The binder covers a patch of 4-hydroxytetrahydrobiopterin dehydratase made of an exposed strand edge, a neighboring helix with aromatic and acidic side chains, and nearby loops. It is an 84-residue minibinder that approaches mainly through its own strands. Every structure and binding effect here is computed by a prediction model, not measured.

Target: MVTVVDALRFADDLESGETLLDRKQTEDEQDERDVSDLLIDQVEFADVIILNKIDLVSAEAADAIKVLLKTLNPEAKILTASYGQIDPLDILNTKAFDFEKASQGAGWIKELNEEHIPETEEYGITSFLYKRQHPFHPKRFYEFLSELPEEIVRSKGFFWLATKEQSAGLVSQAGKSIQLQSAGTWVAALTEEEQQQTLKDEPELSSRWHPEWGDRLNELVFIGIGLDQEAITRELDQCLLTEEELKSDWRKLEDPFPDFSGR

Starting binder: MIYRSDDDNVYLLIPDDDGKLHQFRVSREDLEELDDGEIIDLERVDDDDDDFEARIQLRDDDDGRRLTVFAWQNGIIRMYRITV

Co-folded model of the target and the binder:
């Protein structure tokens, strides 16, 4: 799959958080769509990313975008292209719809490799892992997601809610769009016989098994620009059940989430 | 998600996993009557799929007036934030 990313538009959309149609159109100028949400999904599934209009942004901005794209999709081949060069006969003769072949024949398209990607920290692009065993309070986690810091470009991972202790939750956030669903049942929620059989069959799981929580954990990856890791970690830690809440009746905790245990 | 409005209503078009857009409507009057933290279920428009549901929740505080859109189908929850 080949995805084309407009370097000028992508940088503006990420910084501003604007929708695909940020301004109202002839349909009363009231259509809005989050551009970053759509682009991040396309970037992550691409085999080849064409970063276009690179000549219209600063070299520093272009490098930051390349680092972000490679962080989002380490396996993708990134090609850069400029609109400032005009060679229409060469482009037409090189089958302009075949970017792999065009990149070999057109001098304005250059393949980017890992040795040419700037270091992530130089441009404020970071990622980090949040890992905690205690369950989230469903109301507090809901509120965290509803007010997610805008500098978080992408987050994903596994979690569990005290009110849904049998279900492994999967969260996938891109820009302003957040998706939650079941990733299945924790092994710790199975019968003891099933747990023992699974632990026998999965030595890696057995080596990571927590005496009290088993395989239950929150394990979330965050990718963004100018992330305050300590602040985000502190906010997430406030979503965890407190020691007193751990001893309470979890069924009575407020849970604003619809049921996602459709298994 | 696509957000549209006219003089009387706000419309939300929310894609499912197959890319089908589910359209929901809420009146501007109902939105204006919401208090901070209040939730309202959204009315479907020309939708024969009863298991795709949506609601909005208002947050209105010092940081401004914002809507969180909740949609769910078959155990998949989608959340979106809209600044109003």
């Amino acid at each position: 799959m080949v995805t084309v990313v407009d370097a000028l538009r992508f940088a503006d959309d990420l910084e501003s958080g604007e929708t695909l149609l940020d301004r109202k159109q002839t349909e009363d100028e009231q259509d809005e769509r989050d551009v970053s949400d759509l682009l991040i999904d396309q970037v992550e599934f691409a085999d080849v990313i064409i970063l276009n209009k690179i000549d219209l942004v600063s070299a520093e901005a272009a490098d930051a975008i390349k680092v972000l794209l490679k962080t989002l999709n380490p396996e993708a081949k990134i090609l850069t292209a400029s609109y400032g060069q005009i060679d229409p006969l060469d482009i037409l003769n090189t089958k302009a719809f075949d970017f792999e072949k065009a990149s070999q024949g057109a001098g304005w398209i250059k393949e980017l490799n890992e040795e040419h990607i700037p270091e992530t920290e130089e441009y404020g692009i970071t990622s980090f892992l949040y890992k905690r065993q205690h369950p989230f309070h469903p109301k507090r986690f809901y509120e965290f997601l509803s007010e997610l810091p805008e500098e978080i470009v992408r987050s994903k991972g596994f979690f569990w809610l005290a009110t849904k202790e049998q279900s492994a939750g999967l969260v996938s956030q891109a820009g302003k769009s957040i998706q939650l669903q079941s990733a299945g049942t924790w092994v710790a929620a199975l019968t003891e016989e099933e747990q023992q059989q699974t632990l026998k069959d999965e030595p890696e799981l057995s080596s990571r098994w927590h005496p009290e929580w088993g395989d239950r954990l929150n394990e979330l990856v965050f990718i963004g620009i100018g992330l305050d890791q300590e602040a985000i970690t502190r906010e997430l830690d406030q979503c965890l059940l407190t020691e007193e809440e751990l001893k309470s009746d979890w069924r009575k905790l407020e849970d604003p989430f619809p049921d996602f245990s459709g298994r | 998600m696509i957000y549209r409005s006219d003089d009387d209503n706000v419309y939300l078009l929310i894609p499912d996993d197959d890319g089908k857009l589910h359209q929901f409507r809420v009146s501007r009057e109902d939105l204006e009557e919401l208090d901070d933290g209040e939730i309202i279920d959204l009315e479907r428009v020309d939708d024969d799929d009863d298991d795709f549901e949506a609601r909005i929740q208002l947050r209105d505080d010092d940081d401004g007036r914002r809507l969180t859109v909740f949609a769910w189908q078959n155990g998949i929850i989608r959340m979106y934030r809209i600044t109003v």

Swaps are always in the binder, and each mutant is compared with the baseline, the best design so far.

## Mutant 1

With R4M, R59L and I76F, predicted affinity is far lower. Binder Ile76 originally rests against target Gln179 and Gln181, while both arginines only graze the target. The mutant cannot be placed reliably, so the cause is unclear.

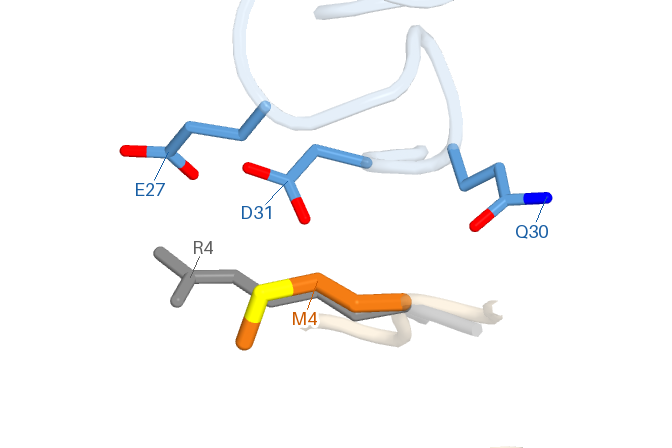
R4M superimposed near target Glu27, Gln30 and Asp31, with old side chains gray, new ones orange and target residues blue. Dashes in these pictures mark polar contacts in a single prediction; the text counts only contacts that most of the models share.

## Mutant 2

I76M and R81T leave predicted affinity about level. Binder Met76 keeps the contacts with target Gln179 and Gln181. Thr81 trades salt bridges with target Glu147 and Glu150 for a hydrogen bond to the Ser146 backbone, so those bridges appear replaceable here.

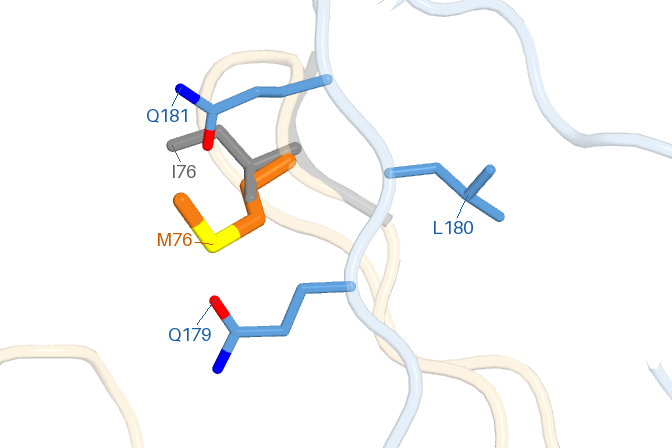
I76M beside target Gln179, Leu180 and Gln181.

## Mutant 3

The combination Y3F, S5T and M79Q ranks worse. In the baseline, binder Met79 lies against target Tyr142, Leu145 and Ser146. A polar glutamine may suit this partly greasy site poorly, but there is no trustworthy pose to check.

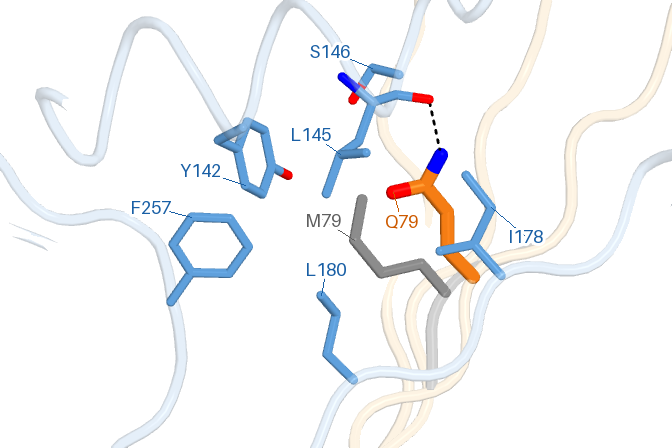
M79Q among target Tyr142, Leu145, Ser146 and Ile178.

## Mutant 4

S5V, E53R and F70W strengthen the modelled interaction, and all three enter the baseline. Like phenylalanine, binder Trp70 contacts target Tyr142 and Phe257, but it adds a hydrogen bond to Tyr142, as does binder Arg55. Val5 only brushes the target and Arg53 makes no lasting contact. Tryptophan is the likeliest contributor, though it is not isolated.

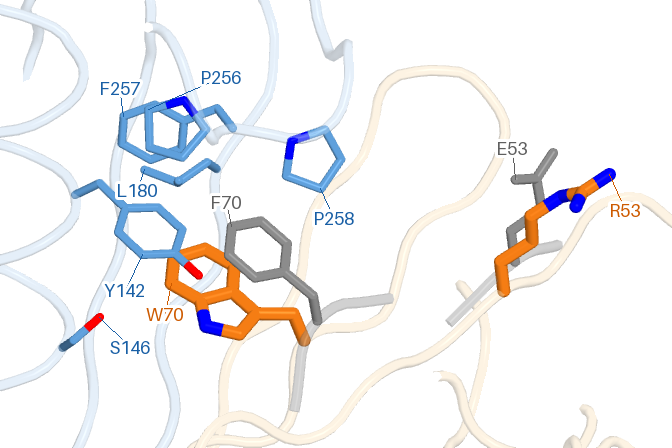
F70W and E53R with target Tyr142, Phe257 and Pro258.

## Mutant 5

Together, Q57Y, G64K and M79V rank about the same, and the baseline stays. Binder Tyr57 replaces a hydrogen bond to target Tyr142 with packing against Tyr142 and Ser146. Val79 preserves both backbone pairing and packing with target Ile178, and loop residue Lys64 has no stable partner.

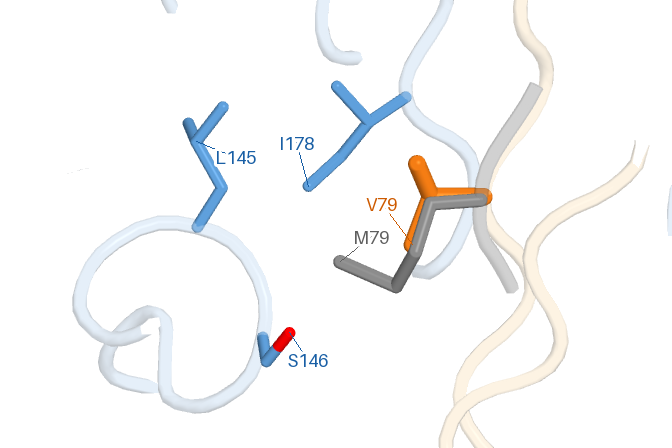
M79V near target Leu145, Ser146 and Ile178.

## Mutant 6

V5T, Y80D and R81A make a much poorer predicted binder. Binder Arg81 normally hydrogen-bonds to the backbone of target Leu148 and Gly175 and pairs with Lys176; alanine keeps none of this. Asp80 hydrogen-bonds to target Ser177 where tyrosine packed. The binder shifts, and its Thr83 leaves target Thr19 and Leu20, suggesting that this end of the strand loosens.

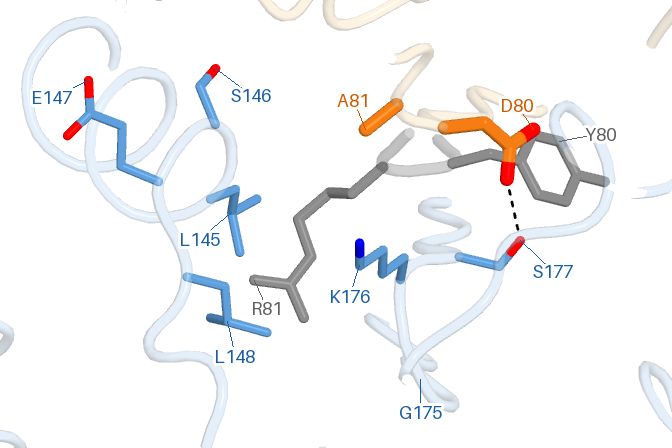
R81A and Y80D near target Leu148, Gly175, Lys176 and Ser177.

## Mutant 7

After R55L, R59Y and I77D, predicted affinity decreases sharply. Binder Leu55 cannot make arginine's hydrogen bonds to target Tyr142 and the Pro256 backbone, and Tyr59 gives up salt bridges with target Glu143 and Glu147. Asp77 brings charge to a hydrophobic site and loses target Phe257, Pro258 and Phe260. Any of these could hurt, and the pose moves.

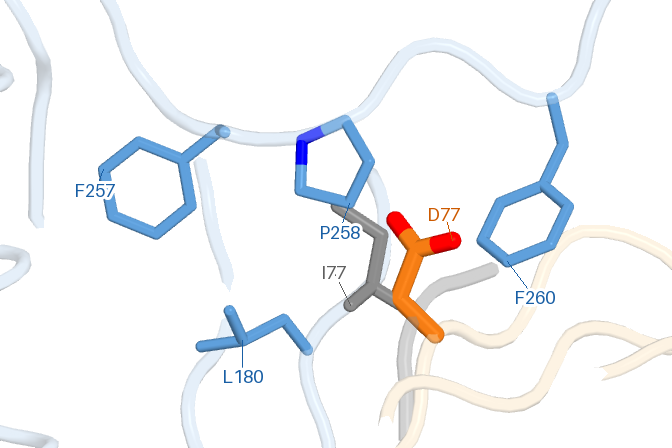
I77D beside target Leu180, Phe257, Pro258 and Phe260.

## Mutant 8

Pairing Q57Y with G64K ranks far worse. Binder residues 57 and 55 both lose their hydrogen bonds to target Tyr142, and binder Arg66 loses its salt bridge with target Glu147. Mutant 5 shares these losses without the penalty, so they are not the whole explanation.

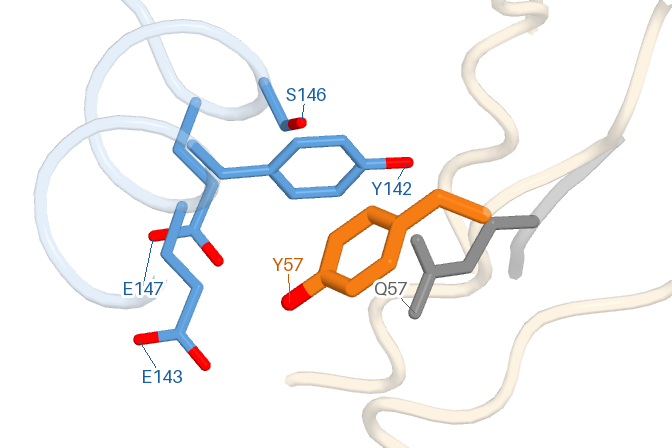
Q57Y near target Tyr142, Glu143, Ser146 and Glu147.

## Mutant 9

Y3R leaves the modelled interaction essentially unchanged and is not kept. The binder's tyrosine lies against target Leu20 and Arg23, whereas arginine forms a salt bridge with target Glu32. One kind of contact seems to pay for the other.

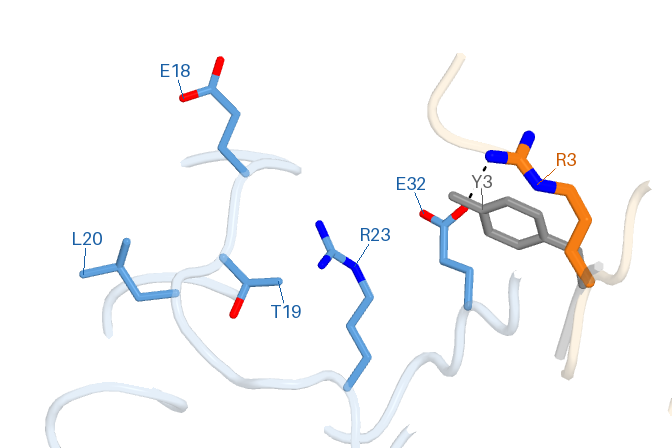
Y3R among target Leu20, Arg23 and Glu32.

## Mutant 10

With Q57Y alone, predicted affinity is lower. The ring contacts target Tyr142, Glu143 and Ser146, but the binder shifts, and its residues 55 and 57 again stop hydrogen-bonding to Tyr142. A slim polar side chain apparently fits better than extra bulk.

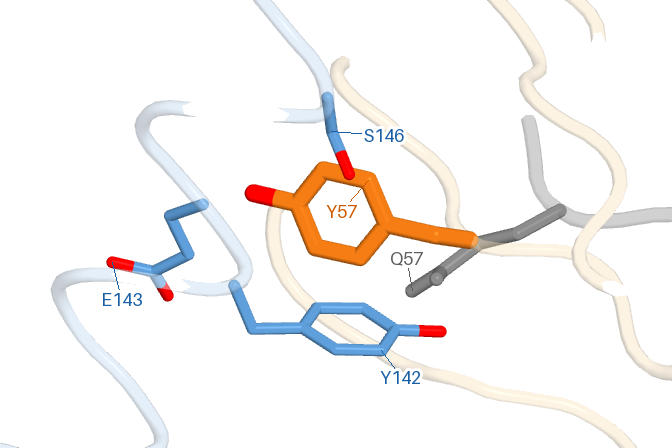
Q57Y against target Tyr142, Glu143 and Ser146.

## Mutant 11

Y3R, M79L and I82W weaken the modelled interaction. Binder Leu79 keeps target Ile178 and adds Leu145, but Arg3 and Trp82 both lose target Leu20, and the pose changes. Uncovering that leucine may outweigh the gain.

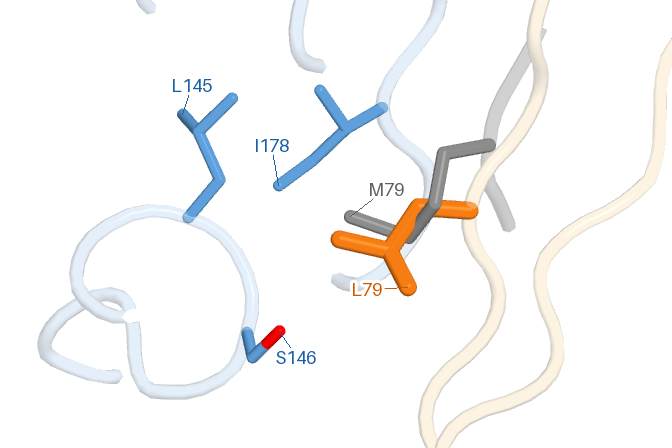
M79L beside target Leu145, Ser146 and Ile178.

## Mutant 12

R59E greatly decreases predicted affinity. Binder Arg59 forms salt bridges with target Glu143 and Glu147, whereas glutamate puts a negative charge beside Glu147. Binder Arg66 loses its bridge to Glu147 too. Attraction turning into repulsion is the natural reading.

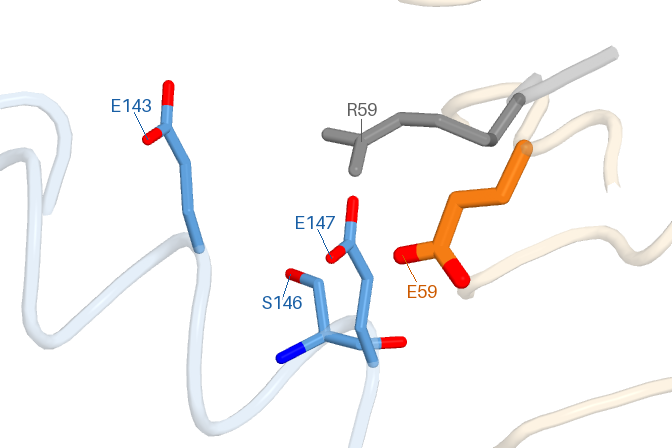
R59E facing target Glu143, Ser146 and Glu147.

## Mutant 13

With I77V and R78N, predicted affinity increases, and both swaps join the baseline. Binder Val77 keeps the backbone bond to target Leu180 and still sits against Pro258 and Phe260, though it touches fewer residues than isoleucine. Asn78 retains arginine's hydrogen bond to target Gln179 and adds packing. Shorter side chains may let the strands settle together, but neither swap is isolated.

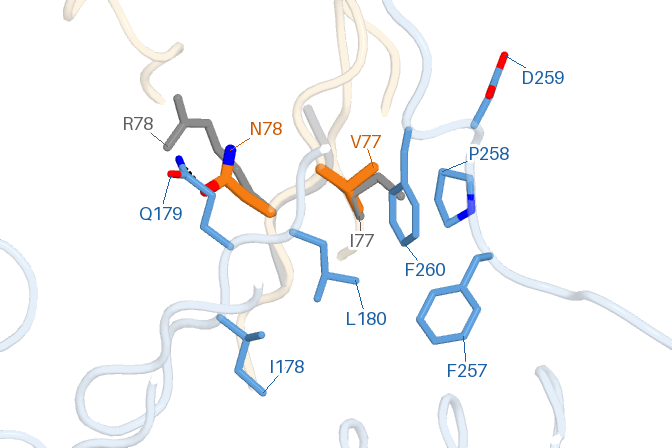
I77V and R78N near target Gln179, Leu180, Pro258 and Phe260.

## Mutant 14

I2L with W70Y gives a far poorer predicted binder. Beforehand, binder Ile2 touches target Glu32, and Trp70 spans target Tyr142, Phe257 and Pro258. Tyrosine may not reproduce tryptophan's shape and hydrogen bond, but the mutant's placement is too uncertain to tell.

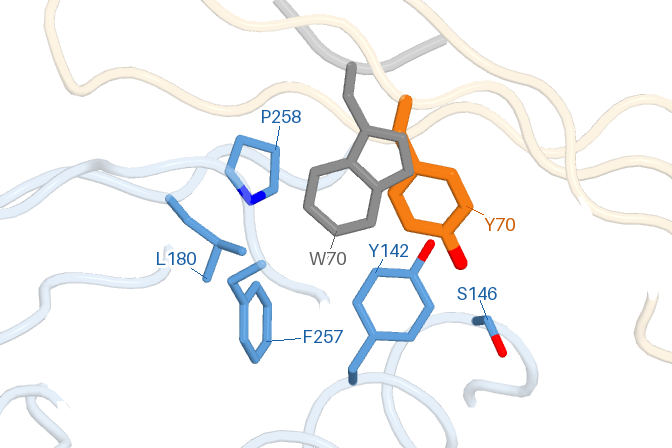
W70Y among target Tyr142, Phe257 and Pro258.

## Mutant 15

On its own, M79V ranks worse. Binder Val79 maintains the contacts with target Ile178, but binder Trp70 loses its hydrogen bond to target Tyr142. Methionine may help position that ring, although valine is tolerated alongside the other swaps of mutant 5.

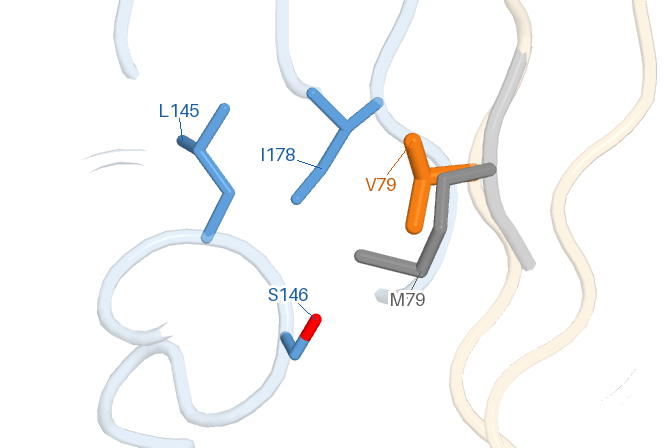
M79V next to target Leu145, Ser146 and Ile178.

## Mutant 16

R55H makes the modelled interaction much weaker. Binder His55 still hydrogen-bonds to target Tyr142 and touches Pro258, but loses the bond to the Pro256 backbone. The pose shifts, and binder Gln57 lets go of Tyr142. Arginine's reach probably matters for tying the target's helix and loop together.

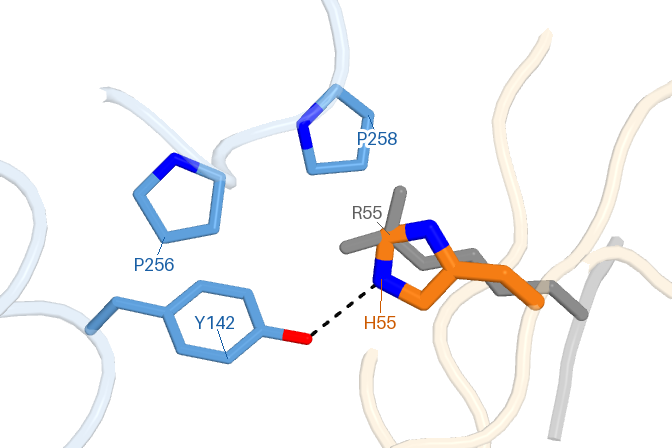
R55H with target Tyr142, Pro256 and Pro258.

## Mutant 17

For G64K alone, predicted affinity is higher, and the swap is kept. Neither glycine nor lysine holds a target contact. Elsewhere, binder Tyr80 gains target Val35, and binder Arg59 moves its packing from target Glu147 to Ser146. Positive charge may suit this acidic target, but the contacts do not explain the gain, and mutants 5 and 8 show that it depends on context.

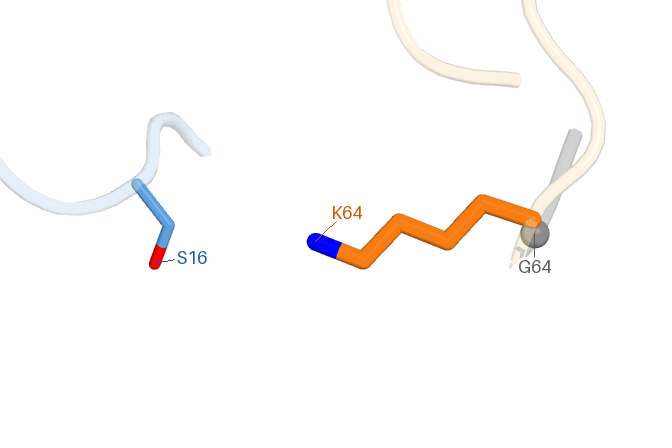
G64K near target Ser16, with the two binders superimposed.

## What the target wants

The best design is mutant 17, carrying S5V, E53R, G64K, F70W, I77V and R78N. It ranks far better than the start, and its interface is predicted with confidence.

Final binder: MIYRVDDDNVYLLIPDDDGKLHQFRVSREDLEELDDGEIIDLERVDDDDDDFRARIQLRDDDDKRRLTVWAWQNGIVNMYRITV

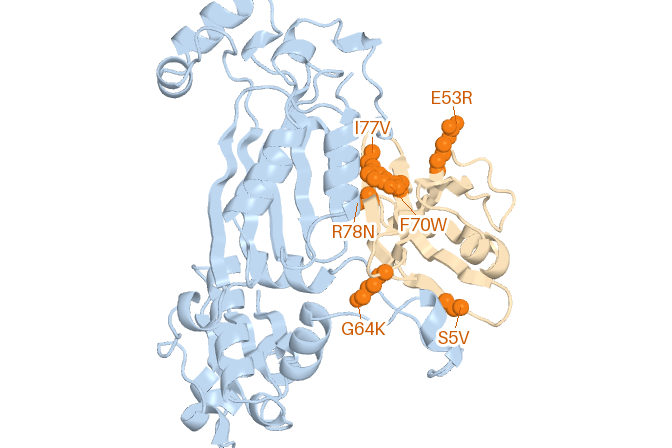
The final complex, with the target pale blue, the binder pale orange and changed side chains as orange spheres.

The predictions favor a binder strand whose residues 77, 79 and 81 pair with the backbone of target Leu180, Ile178 and Lys176. Along it, they favor a compact hydrophobic residue at 77, asparagine at 78 against target Gln179, and methionine at 79.

Around target Tyr142, the preferred binder residues are Arg55, Gln57 and Trp70, all hydrogen-bonding to it, with Arg55 and Trp70 also reaching the target loop around Pro258. Binder position 59 favors positive charge opposite target Glu143 and Glu147. At the periphery, binder Tyr3, Val5 and Ile82 cover target Leu20, and Lys64 helps without a lasting contact.

The predictions argue against an acid at binder position 59, a shorter side chain at 55, tyrosine at 57 and valine alone at 79. Less certainly, since these come from combined swaps, they disfavor charge at 77 and stripping down 80 and 81 together. Effects do not simply add, so each combination needs its own evaluation.